The target is an HTH cro/C1-type domain-containing protein from Azospirillum.

Target sequence (residues cited without a prefix): METPPKTDIAAALNRVLLTRKERLRSKNHWAGLAKIPTTTVLDAFKGSNSTIDTLTKLAEGAGMTLAELLAHGDPDWEVQVKIRNTFRSWTIEDVDGLIRLLERRSGPRDSDAS

Starting antibody Fv (heavy chain H:, light chain L:, each numbered sequentially): VH: EVQLEQSGAELMKPGASVKISCKATGYTITKNWIEWIKQRPGHSLEWIGEIFPKDGETYYNEKVKGKVTFTADASSNTAYMQLSSLTSEDSAVYYCARGSDELDYWGQGTTLTVSS VL: DIELTQSPATLSVTPGDSVSLSCRASQSIDDDLHWYQQKSHESPRLLIKYASELHSGIPSRFSGSGSGTDFTLSINSVETEDFGVYFCQQEDKNKLTFGGGTKLDIK

Co-folded model of the target and the binder:
Amino acid sequence: METPPKTDIAAALNRVLLTRKERLRSKNHWAGLAKIPTTTVLDAFKGSNSTIDTLTKLAEGAGMTLAELLAHGDPDWEVQVKIRNTFRSWTIEDVDGLIRLLERRSGPRDSDAS
Amino acid sequence: EVQLEQSGAELMKPGASVKISCKATGYTITKNWIEWIKQRPGHSLEWIGEIFPKDGETYYNEKVKGKVTFTADASSNTAYMQLSSLTSEDSAVYYCARGSDELDYWGQGTTLTVSS
Amino acid sequence: DIELTQSPATLSVTPGDSVSLSCRASQSIDDDLHWYQQKSHESPRLLIKYASELHSGIPSRFSGSGSGTDFTLSINSVETEDFGVYFCQQEDKNKLTFGGGTKLDIK
Repeated sequence: METPPKTDIAAALNRVLLTRKERLRSKNHWAGLAKIPTTTVLDAFKGSNSTIDTLTKLAEGAGMTLAELLAHGDPDWEVQVKIRNTFRSWTIEDVDGLIRLLERRSGPRDSDAS
Repeated sequence: EVQLEQSGAELMKPGASVKISCKATGYTITKNWIEWIKQRPGHSLEWIGEIFPKDGETYYNEKVKGKVTFTADASSNTAYMQLSSLTSEDSAVYYCARGSDELDYWGQGTTLTVSS
Repeated sequence: DIELTQSPATLSVTPGDSVSLSCRASQSIDDDLHWYQQKSHESPRLLIKYASELHSGIPSRFSGSGSGTDFTLSINSVETEDFGVYFCQQEDKNKLTFGGGTKLDIK
């Protein structure tokens, strides 16, 4: 029986800390930027259940949205993070425009068009 | 080699504003925090605050809020500190330093003298 | 807030003496304490990081010890170039705090 993949919060936090070393000097420094107790951050790294408020403050302290932080906890996190960064400022109209462009390329094909 | 080169000494009148620069060479300032430190004559070092030049995020010591503004220009690899409404209490040497838990590179300091 | 108290305020010694400088934190900071030297008319320079780790290029006559609240900087056989002021520093979250300094003077 397959179970759906789950976001791993502790893994997400470790990956954010590692990939944002320039901004996040340590867990203690991150706690300061997030304006929460250092023990709360340490507990989150240990896999304790964190509130949405705590995770939101951690994301803000790391200079990202909560959604971006959580994406670091997915199995394909590198791809997920890349996608979110690439499209961060796009509107739904921009995305729809891109999808329509891609669908035109996937529509009727000229067999000699390469 | 990493170096932080600060602008020269300033002699200012009370009420004026001054902007001190900190130009980095040997690394790109968007890769680290820049710390600003004040040292009055005969006193210890006092942390003023920090900036992360990549996104411009700043944090200030509560004691200097409203007095100090940090900026950075990635294209010139330079960080800036502006002090406003100068008083004699602002007379000090001001340092920039590359930020971490420890401060591994310091500018040479900028002496600010505020007198009538 | 964490306070760092350095002692003594001034220490007068003759070159060749060995000395110890104290830094006490108001609460435990584990080993997150750093030492700097400031010579007259110069900017500070990093000597010791994380209580005991000698920074690159610093002479081996300097050493650091301690953890928790009590920290010591030791200079074995002081040289004339070692006179100046020594500061300890820690970071509590994103706030830096410096000790009051110890001035090492020639006797």

All structures and changes in binding described here are computational predictions, unconfirmed by measurement.

## Variant 1

Problem: In CDR-H2, H:Phe52 rests against target Glu22 and Arg23, H:Glu57 forms a salt bridge with Arg23, and H:Tyr59 lies on Leu33. What does H:F52Y/E57F/Y59R do?

Solution: Predicted affinity rises, and this becomes the baseline. H:Phe57 spans Arg23, Leu33 and Gly61, H:Tyr52 keeps Arg23, and H:Arg59 keeps Leu33 but sits near the like charge of Arg25. H:Asn32 and H:Trp33 gain hydrogen bonds to Glu22, H:Asp101 pairs with Arg25, and L:Asn94 leaves Gly32. The broad nonpolar contact of H:Phe57 may outweigh the lost salt bridge, though no replacement is isolated.

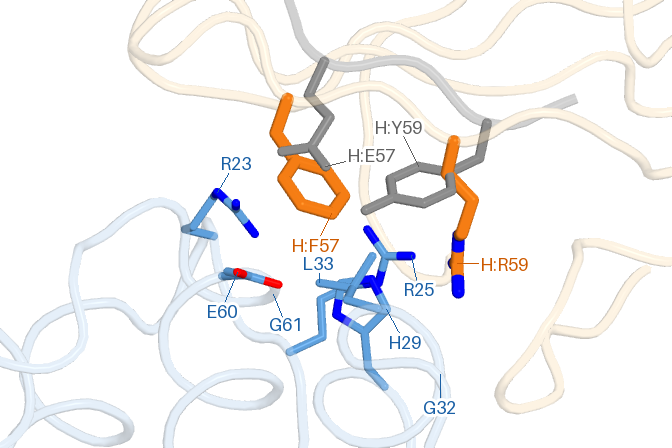
H:E57F/Y59R, with old side chains gray and new ones orange, near target Arg23, Arg25, Leu33 and Gly61 in blue. These views use one predicted model apiece and draw its polar contacts as dashes; the text follows the consensus of the predictions, so the two can differ.

## Variant 2

Problem: H:Arg59 touches Leu33 close to Arg25, which H:Ser100 in CDR-H3 only grazes. How does H:R59Y/S100D fare?

Solution: It brings a predicted gain, and both replacements are kept. H:Tyr59 lies against Leu33 and Lys35, H:Asp100 against Arg25, and L:Asn94 against Gly32 and Leu33, while H:Glu50 loses its bridge to Arg25. Removing a positive charge and adding a negative one probably suits this basic surface.

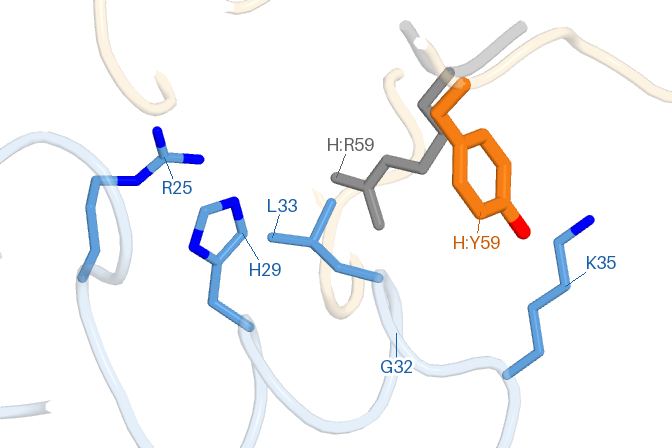
H:R59Y near target Arg25, Leu33 and Lys35.

## Variant 3

Problem: H:Phe57 covers Arg23, Leu33, Glu60 and Gly61. H:Asp100 contacts Arg25, which H:Asp101 now just brushes. What follows from H:F57L/D100F/D101N?

Solution: The predicted loss is large, so the baseline stays. No reliable binding arrangement emerges to explain it, but removing two acids beside Arg25 may contribute.

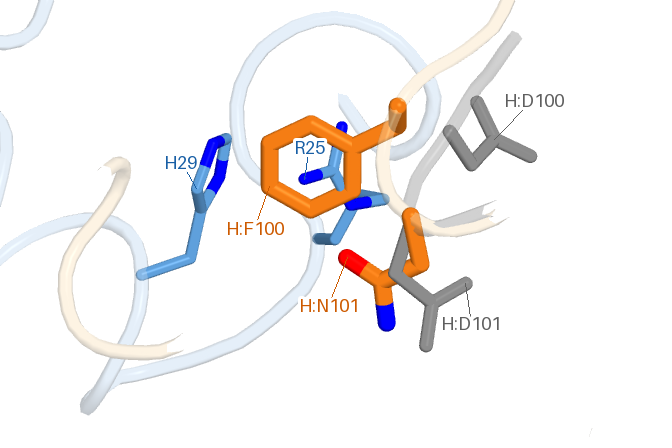
H:D100F/D101N overlaid on the baseline pose, with target Arg25 and His29.

## Variant 4

Problem: H:Asp55 in CDR-H2 pairs with Arg23, H:Phe57 covers the adjoining patch, and H:Asp100 meets Arg25. What is the effect of H:D55Y/F57H/D100E?

Solution: Predicted affinity falls sharply. The complex cannot be modelled with confidence, though tyrosine plainly lacks the charge that paired with Arg23.

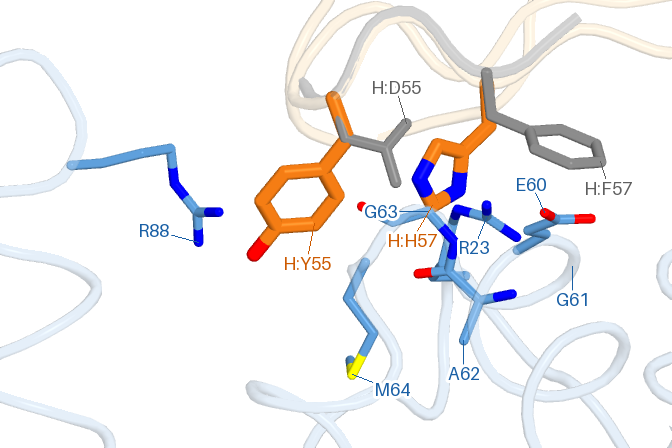
H:D55Y/F57H overlaid on the baseline pose, with target Arg23, Glu60 and Gly61.

## Variant 5

Problem: H:Tyr52 touches Arg23, while H:Phe57 also reaches Leu33, Glu60 and Gly61. What happens when H:Y52F/F57E restores their starting residues?

Solution: The pair is predicted to be very damaging. H:Phe52 contacts Glu22 and Arg23, H:Glu57 bridges to Arg23, and H:Glu35 and H:Glu50 bridge to Arg25. However, position 57 loses its other partners, H:Trp33 its bond to the Glu22 backbone, H:Tyr59 its Lys35 contact and L:Lys93 its Asn28 contact. Extra salt bridges apparently cannot replace this wider fit.

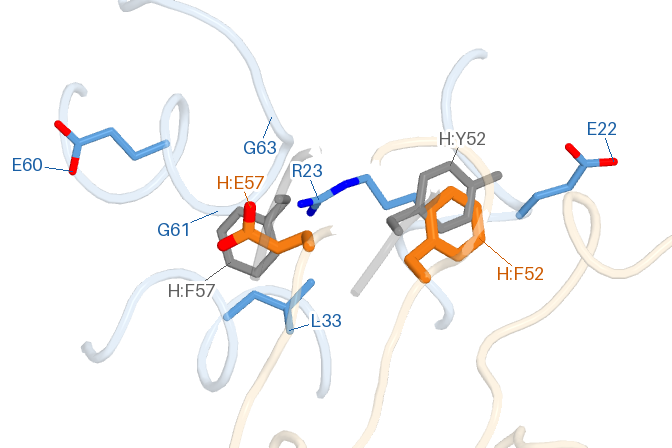
H:Y52F/F57E near target Glu22, Arg23, Leu33 and Gly61.

## Variant 6

Problem: H:Tyr52 and H:Asp55 engage Arg23, and H:Tyr59 lies on Leu33 and Lys35. How does H:Y52H/D55N/Y59H compare?

Solution: It is expected to reduce affinity greatly, and its placement is uncertain. Asparagine keeps aspartate's size without its charge, and histidine offers less nonpolar surface than tyrosine; either could matter.

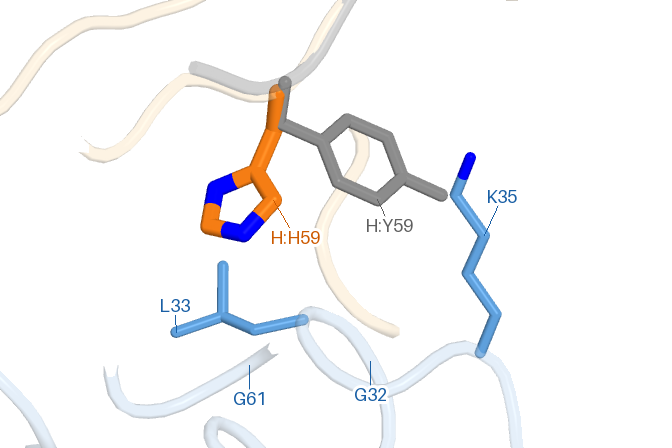
H:Y59H overlaid on the baseline pose, with target Leu33 and Lys35.

## Variant 7

Problem: The rings of H:Tyr52 and H:Phe57 and the carboxylate of H:Asp55 all meet Arg23. What does H:Y52S/D55E/F57V do?

Solution: Predicted affinity falls. H:Glu55 bridges to Arg20 and Arg23, and H:Glu35 and H:Glu50 to Arg25, but H:Ser52 has no stable contact and H:Val57 hardly reaches Arg23. H:Tyr59, H:Asp100 and L:Lys93 also shed contacts. The added charge pairs seem not to repay the lost packing.

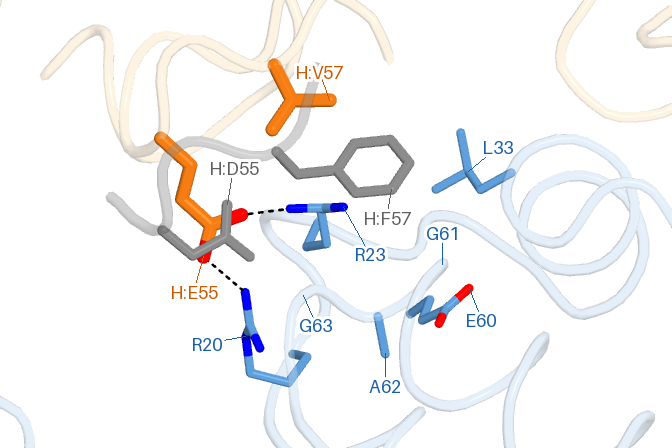
H:D55E/F57V near target Arg20, Arg23 and Leu33.

## Variant 8

Problem: H:Tyr52 leans on Arg23, the salt-bridge partner of H:Asp55. Where does H:Y52F/D55I lead?

Solution: It leads to a large predicted loss, with no dependable model of the complex. Replacing the acid with a hydrocarbon is a likelier cause than removing a hydroxyl.

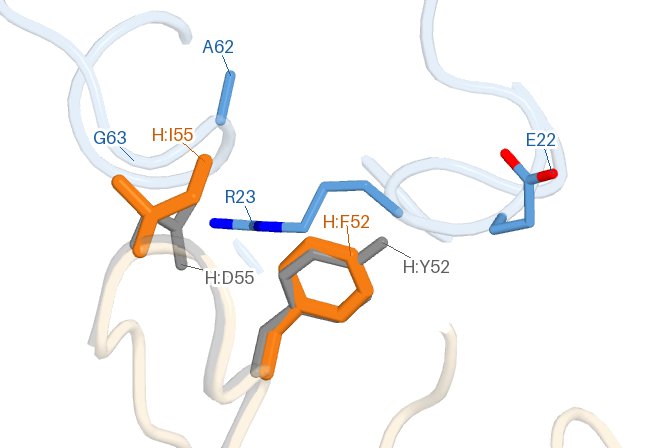
H:Y52F/D55I overlaid on the baseline pose, with target Glu22 and Arg23.

## Variant 9

Problem: H:Asp55 pairs with Arg23, H:Asp100 meets Arg25, and L:Lys93 in CDR-L3 rests on helix residues Asn28 and Gly32. What about H:D55Y/D100T with L:K93R?

Solution: Predicted affinity drops steeply, and the contacts are unresolved. Losing an acid at each of two target arginines plausibly weakens the charge match.

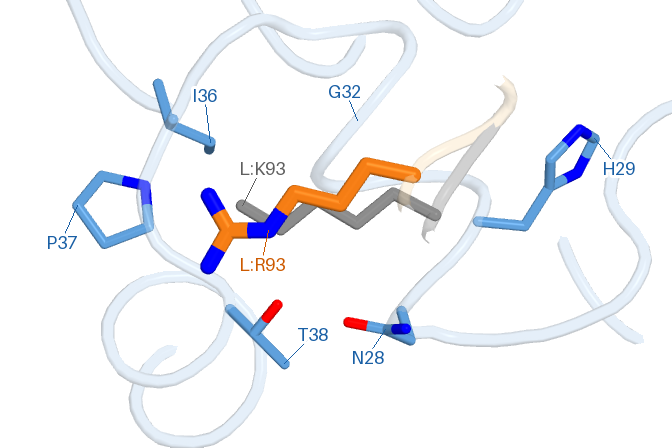
L:K93R overlaid on the baseline pose, with target Asn28 and Gly32.

## Variant 10

Problem: H:Phe57, H:Tyr59 and L:Asn94 all touch Leu33, among other residues. How does H:F57V/Y59K with L:N94S fare?

Solution: The set is predicted to be highly damaging. No trustworthy pose results, but removing two rings may leave hydrophobic Leu33 poorly covered.

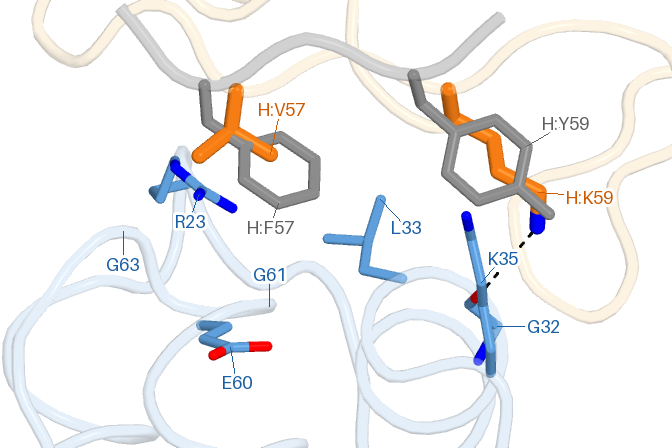
H:F57V/Y59K near target Arg23, Leu33 and Lys35.

## Variant 11

Problem: H:Asp55 engages Arg23, H:Tyr59 touches Leu33 and Lys35, and L:Lys93 meets Asn28 and Gly32. What comes of H:D55T/Y59L with L:K93M?

Solution: A large loss is predicted. The binding geometry is unclear, so the missing charge at heavy position 55 is only one possible cause.

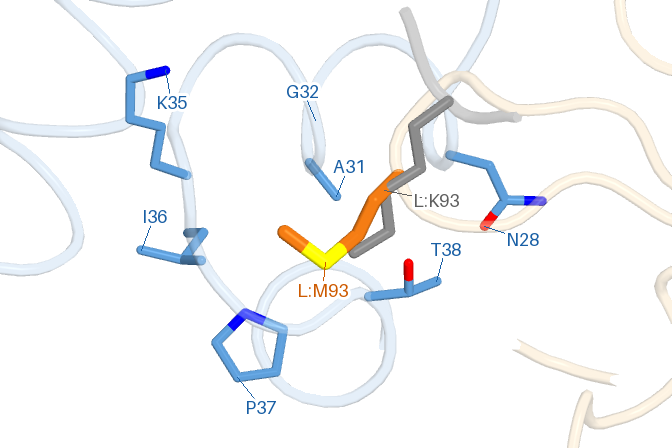
L:K93M near target Asn28, Gly32 and Lys35.

## Variant 12

Problem: H:Trp33 in CDR-H1 hydrogen-bonds to the backbone of Glu22 and Arg23 and lies against Arg23, His29 and Leu33. H:Phe57 shares Arg23 and Leu33. What does H:W33S/F57T do?

Solution: It is expected to reduce affinity severely, and no convincing complex forms in the model. Two small polar side chains probably cannot fill the space these rings occupy.

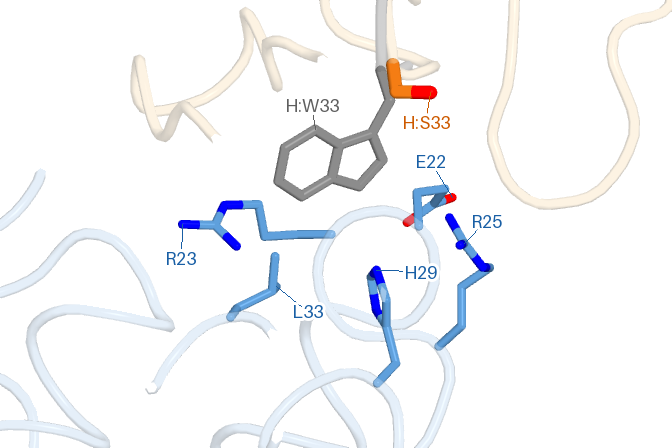
H:W33S overlaid on the baseline pose, with target Glu22, Arg23, His29 and Leu33.

## Variant 13

Problem: H:Lys31 lightly touches Glu22, and L:Asp92 grazes Asn28. What is the effect of H:K31Y with L:D92Q?

Solution: Predicted affinity falls far below the baseline, without a reliable pose. Both replacements remove a charge, but the faint original contacts do not explain so large an effect.

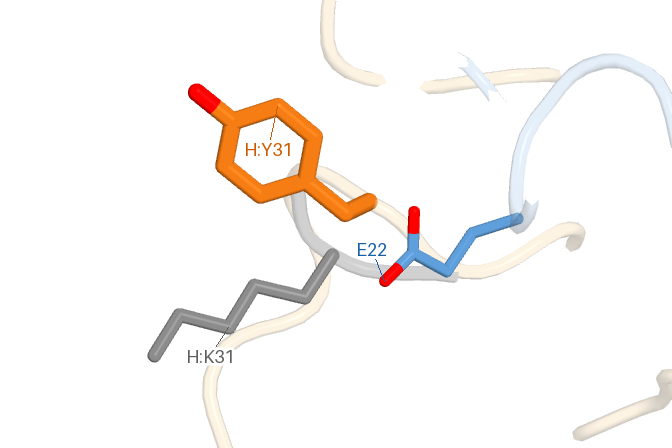
H:K31Y overlaid on the baseline pose, with target Glu22.

## Variant 14

Problem: H:Tyr52 contacts Arg23, and L:Glu91 in CDR-L3 forms a salt bridge with Arg25. How does H:Y52W with L:E91A compare?

Solution: The predicted loss is large and the arrangement uncertain. Alanine cannot pair with Arg25, and tryptophan may crowd Arg23, but the two effects cannot be separated.

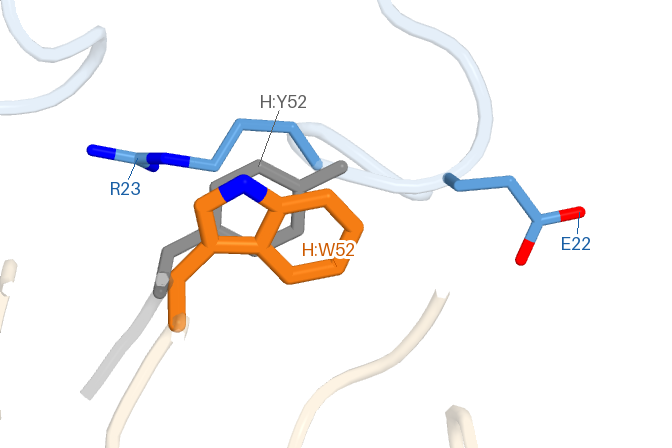
H:Y52W near target Glu22 and Arg23.

## Variant 15

Problem: H:Tyr52 rests on Arg23, while H:Asp101 scarcely reaches Arg25. What follows from H:Y52F/D101S?

Solution: The pair is expected to enhance affinity and becomes the baseline. H:Phe52 touches Glu22 as well as Arg23, while H:Ser101 remains marginal at Arg25. The ring may fit better without its hydroxyl, or shedding a poorly paired charge may help.

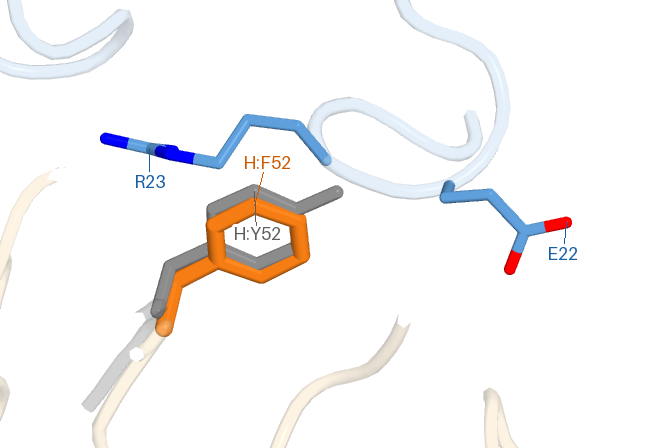
H:Y52F near target Glu22 and Arg23.

## Variant 16

Problem: H:Asp55 bridges to Arg23, and L:Lys93 lies along Asn28 and Gly32. What does H:D55F with L:K93R do?

Solution: It is predicted to be strongly damaging. As in every variant with an uncharged heavy position 55, the pose is unreliable, which points to the Arg23 salt bridge without clearing L:K93R.

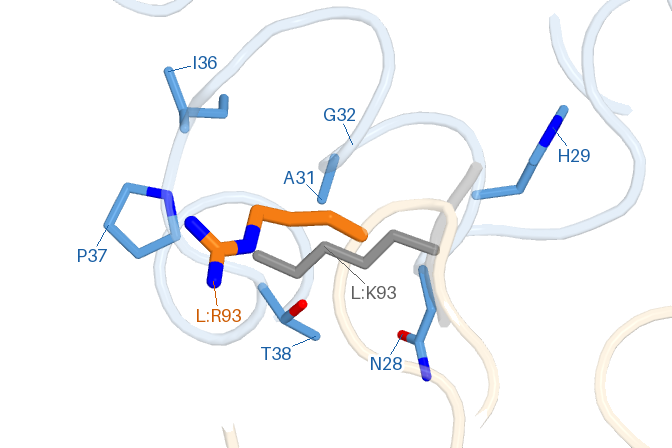
L:K93R near target Asn28 and Gly32.

## Variant 17

Problem: H:Phe57 covers Arg23, Leu33 and Gly61, while L:Asp32 in CDR-L1 has no lasting target contact. How does H:F57E with L:D32E fare?

Solution: Predicted affinity falls greatly. H:Glu57 only bridges to Arg23, and L:Glu32 skims Ser26 and Asn28. Salt bridges appear at Glu22 and Arg25, but H:Trp33, H:Tyr59 and L:Lys93 lose the same contacts as in variant 5. The repeated pattern suggests that heavy position 57 needs a ring more than a charge.

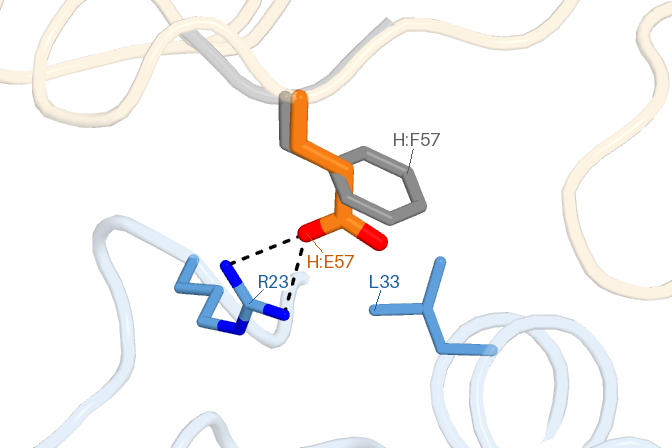
H:F57E with the old binder overlaid on the new pose, near target Arg23 and Leu33.

## Variant 18

Problem: H:Asp55 pairs with Arg23, and H:Ser101 brushes Arg25. What happens when H:D55E/S101T adds one carbon to each?

Solution: A large predicted loss leaves the baseline unchanged. H:Glu55 bridges to Arg20 and Arg23, H:Thr101 still only brushes Arg25, and H:Glu35 and H:Glu50 pair with Arg25, while H:Phe57 loses Gly61. The longer acid may shift the loop, but the contacts hardly account for the size of the loss.

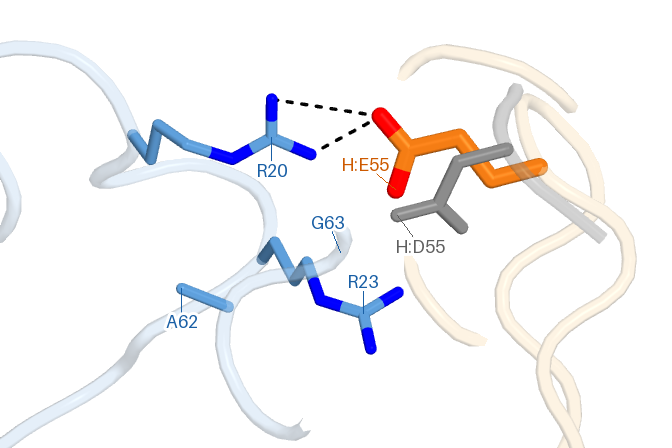
H:D55E near target Arg20 and Arg23.

## What the target wants

The best design is variant 15, which carries H:E57F/S100D/D101S and shows a large predicted gain over the start.

Final sequence: VH: EVQLEQSGAELMKPGASVKISCKATGYTITKNWIEWIKQRPGHSLEWIGEIFPKDGFTYYNEKVKGKVTFTADASSNTAYMQLSSLTSEDSAVYYCARGDSELDYWGQGTTLTVSS VL: DIELTQSPATLSVTPGDSVSLSCRASQSIDDDLHWYQQKSHESPRLLIKYASELHSGIPSRFSGSGSGTDFTLSINSVETEDFGVYFCQQEDKNKLTFGGGTKLDIK

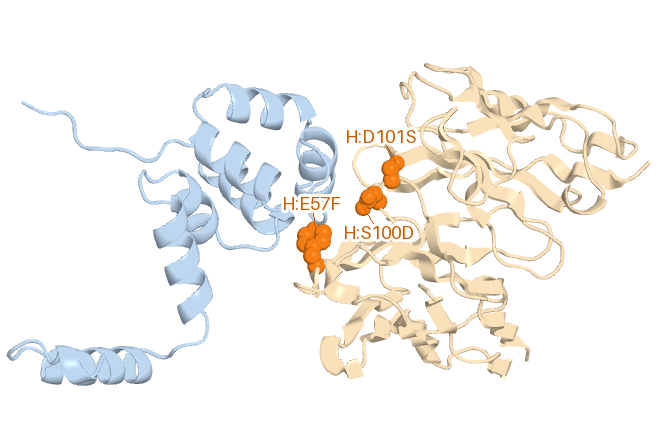
The final complex, with the target pale blue, the binder pale orange and side chains that differ from the start as orange spheres.

The predictions favor aromatic side chains around target Arg23 and Leu33. H:Trp33 contacts both and bonds to the target backbone, H:Phe52 lies on Glu22 and Arg23, H:Phe57 extends to Gly61, and H:Tyr59 covers Leu33 and Lys35. They also favor well-placed acids at the two loop arginines: the short H:Asp55 at Arg23, and L:Glu91 and H:Asp100 at Arg25, with a small, neutral H:Ser101 alongside. H:Asn32 bonds to Glu22, while L:Lys93 and L:Asn94 rest on the helix around Gly32.

Because the replacements come in groups, these individual preferences are inferences. Taken together, the predictions argue against shrinking the rings, neutralizing or lengthening H:Asp55, and trading broad packing for additional salt bridges.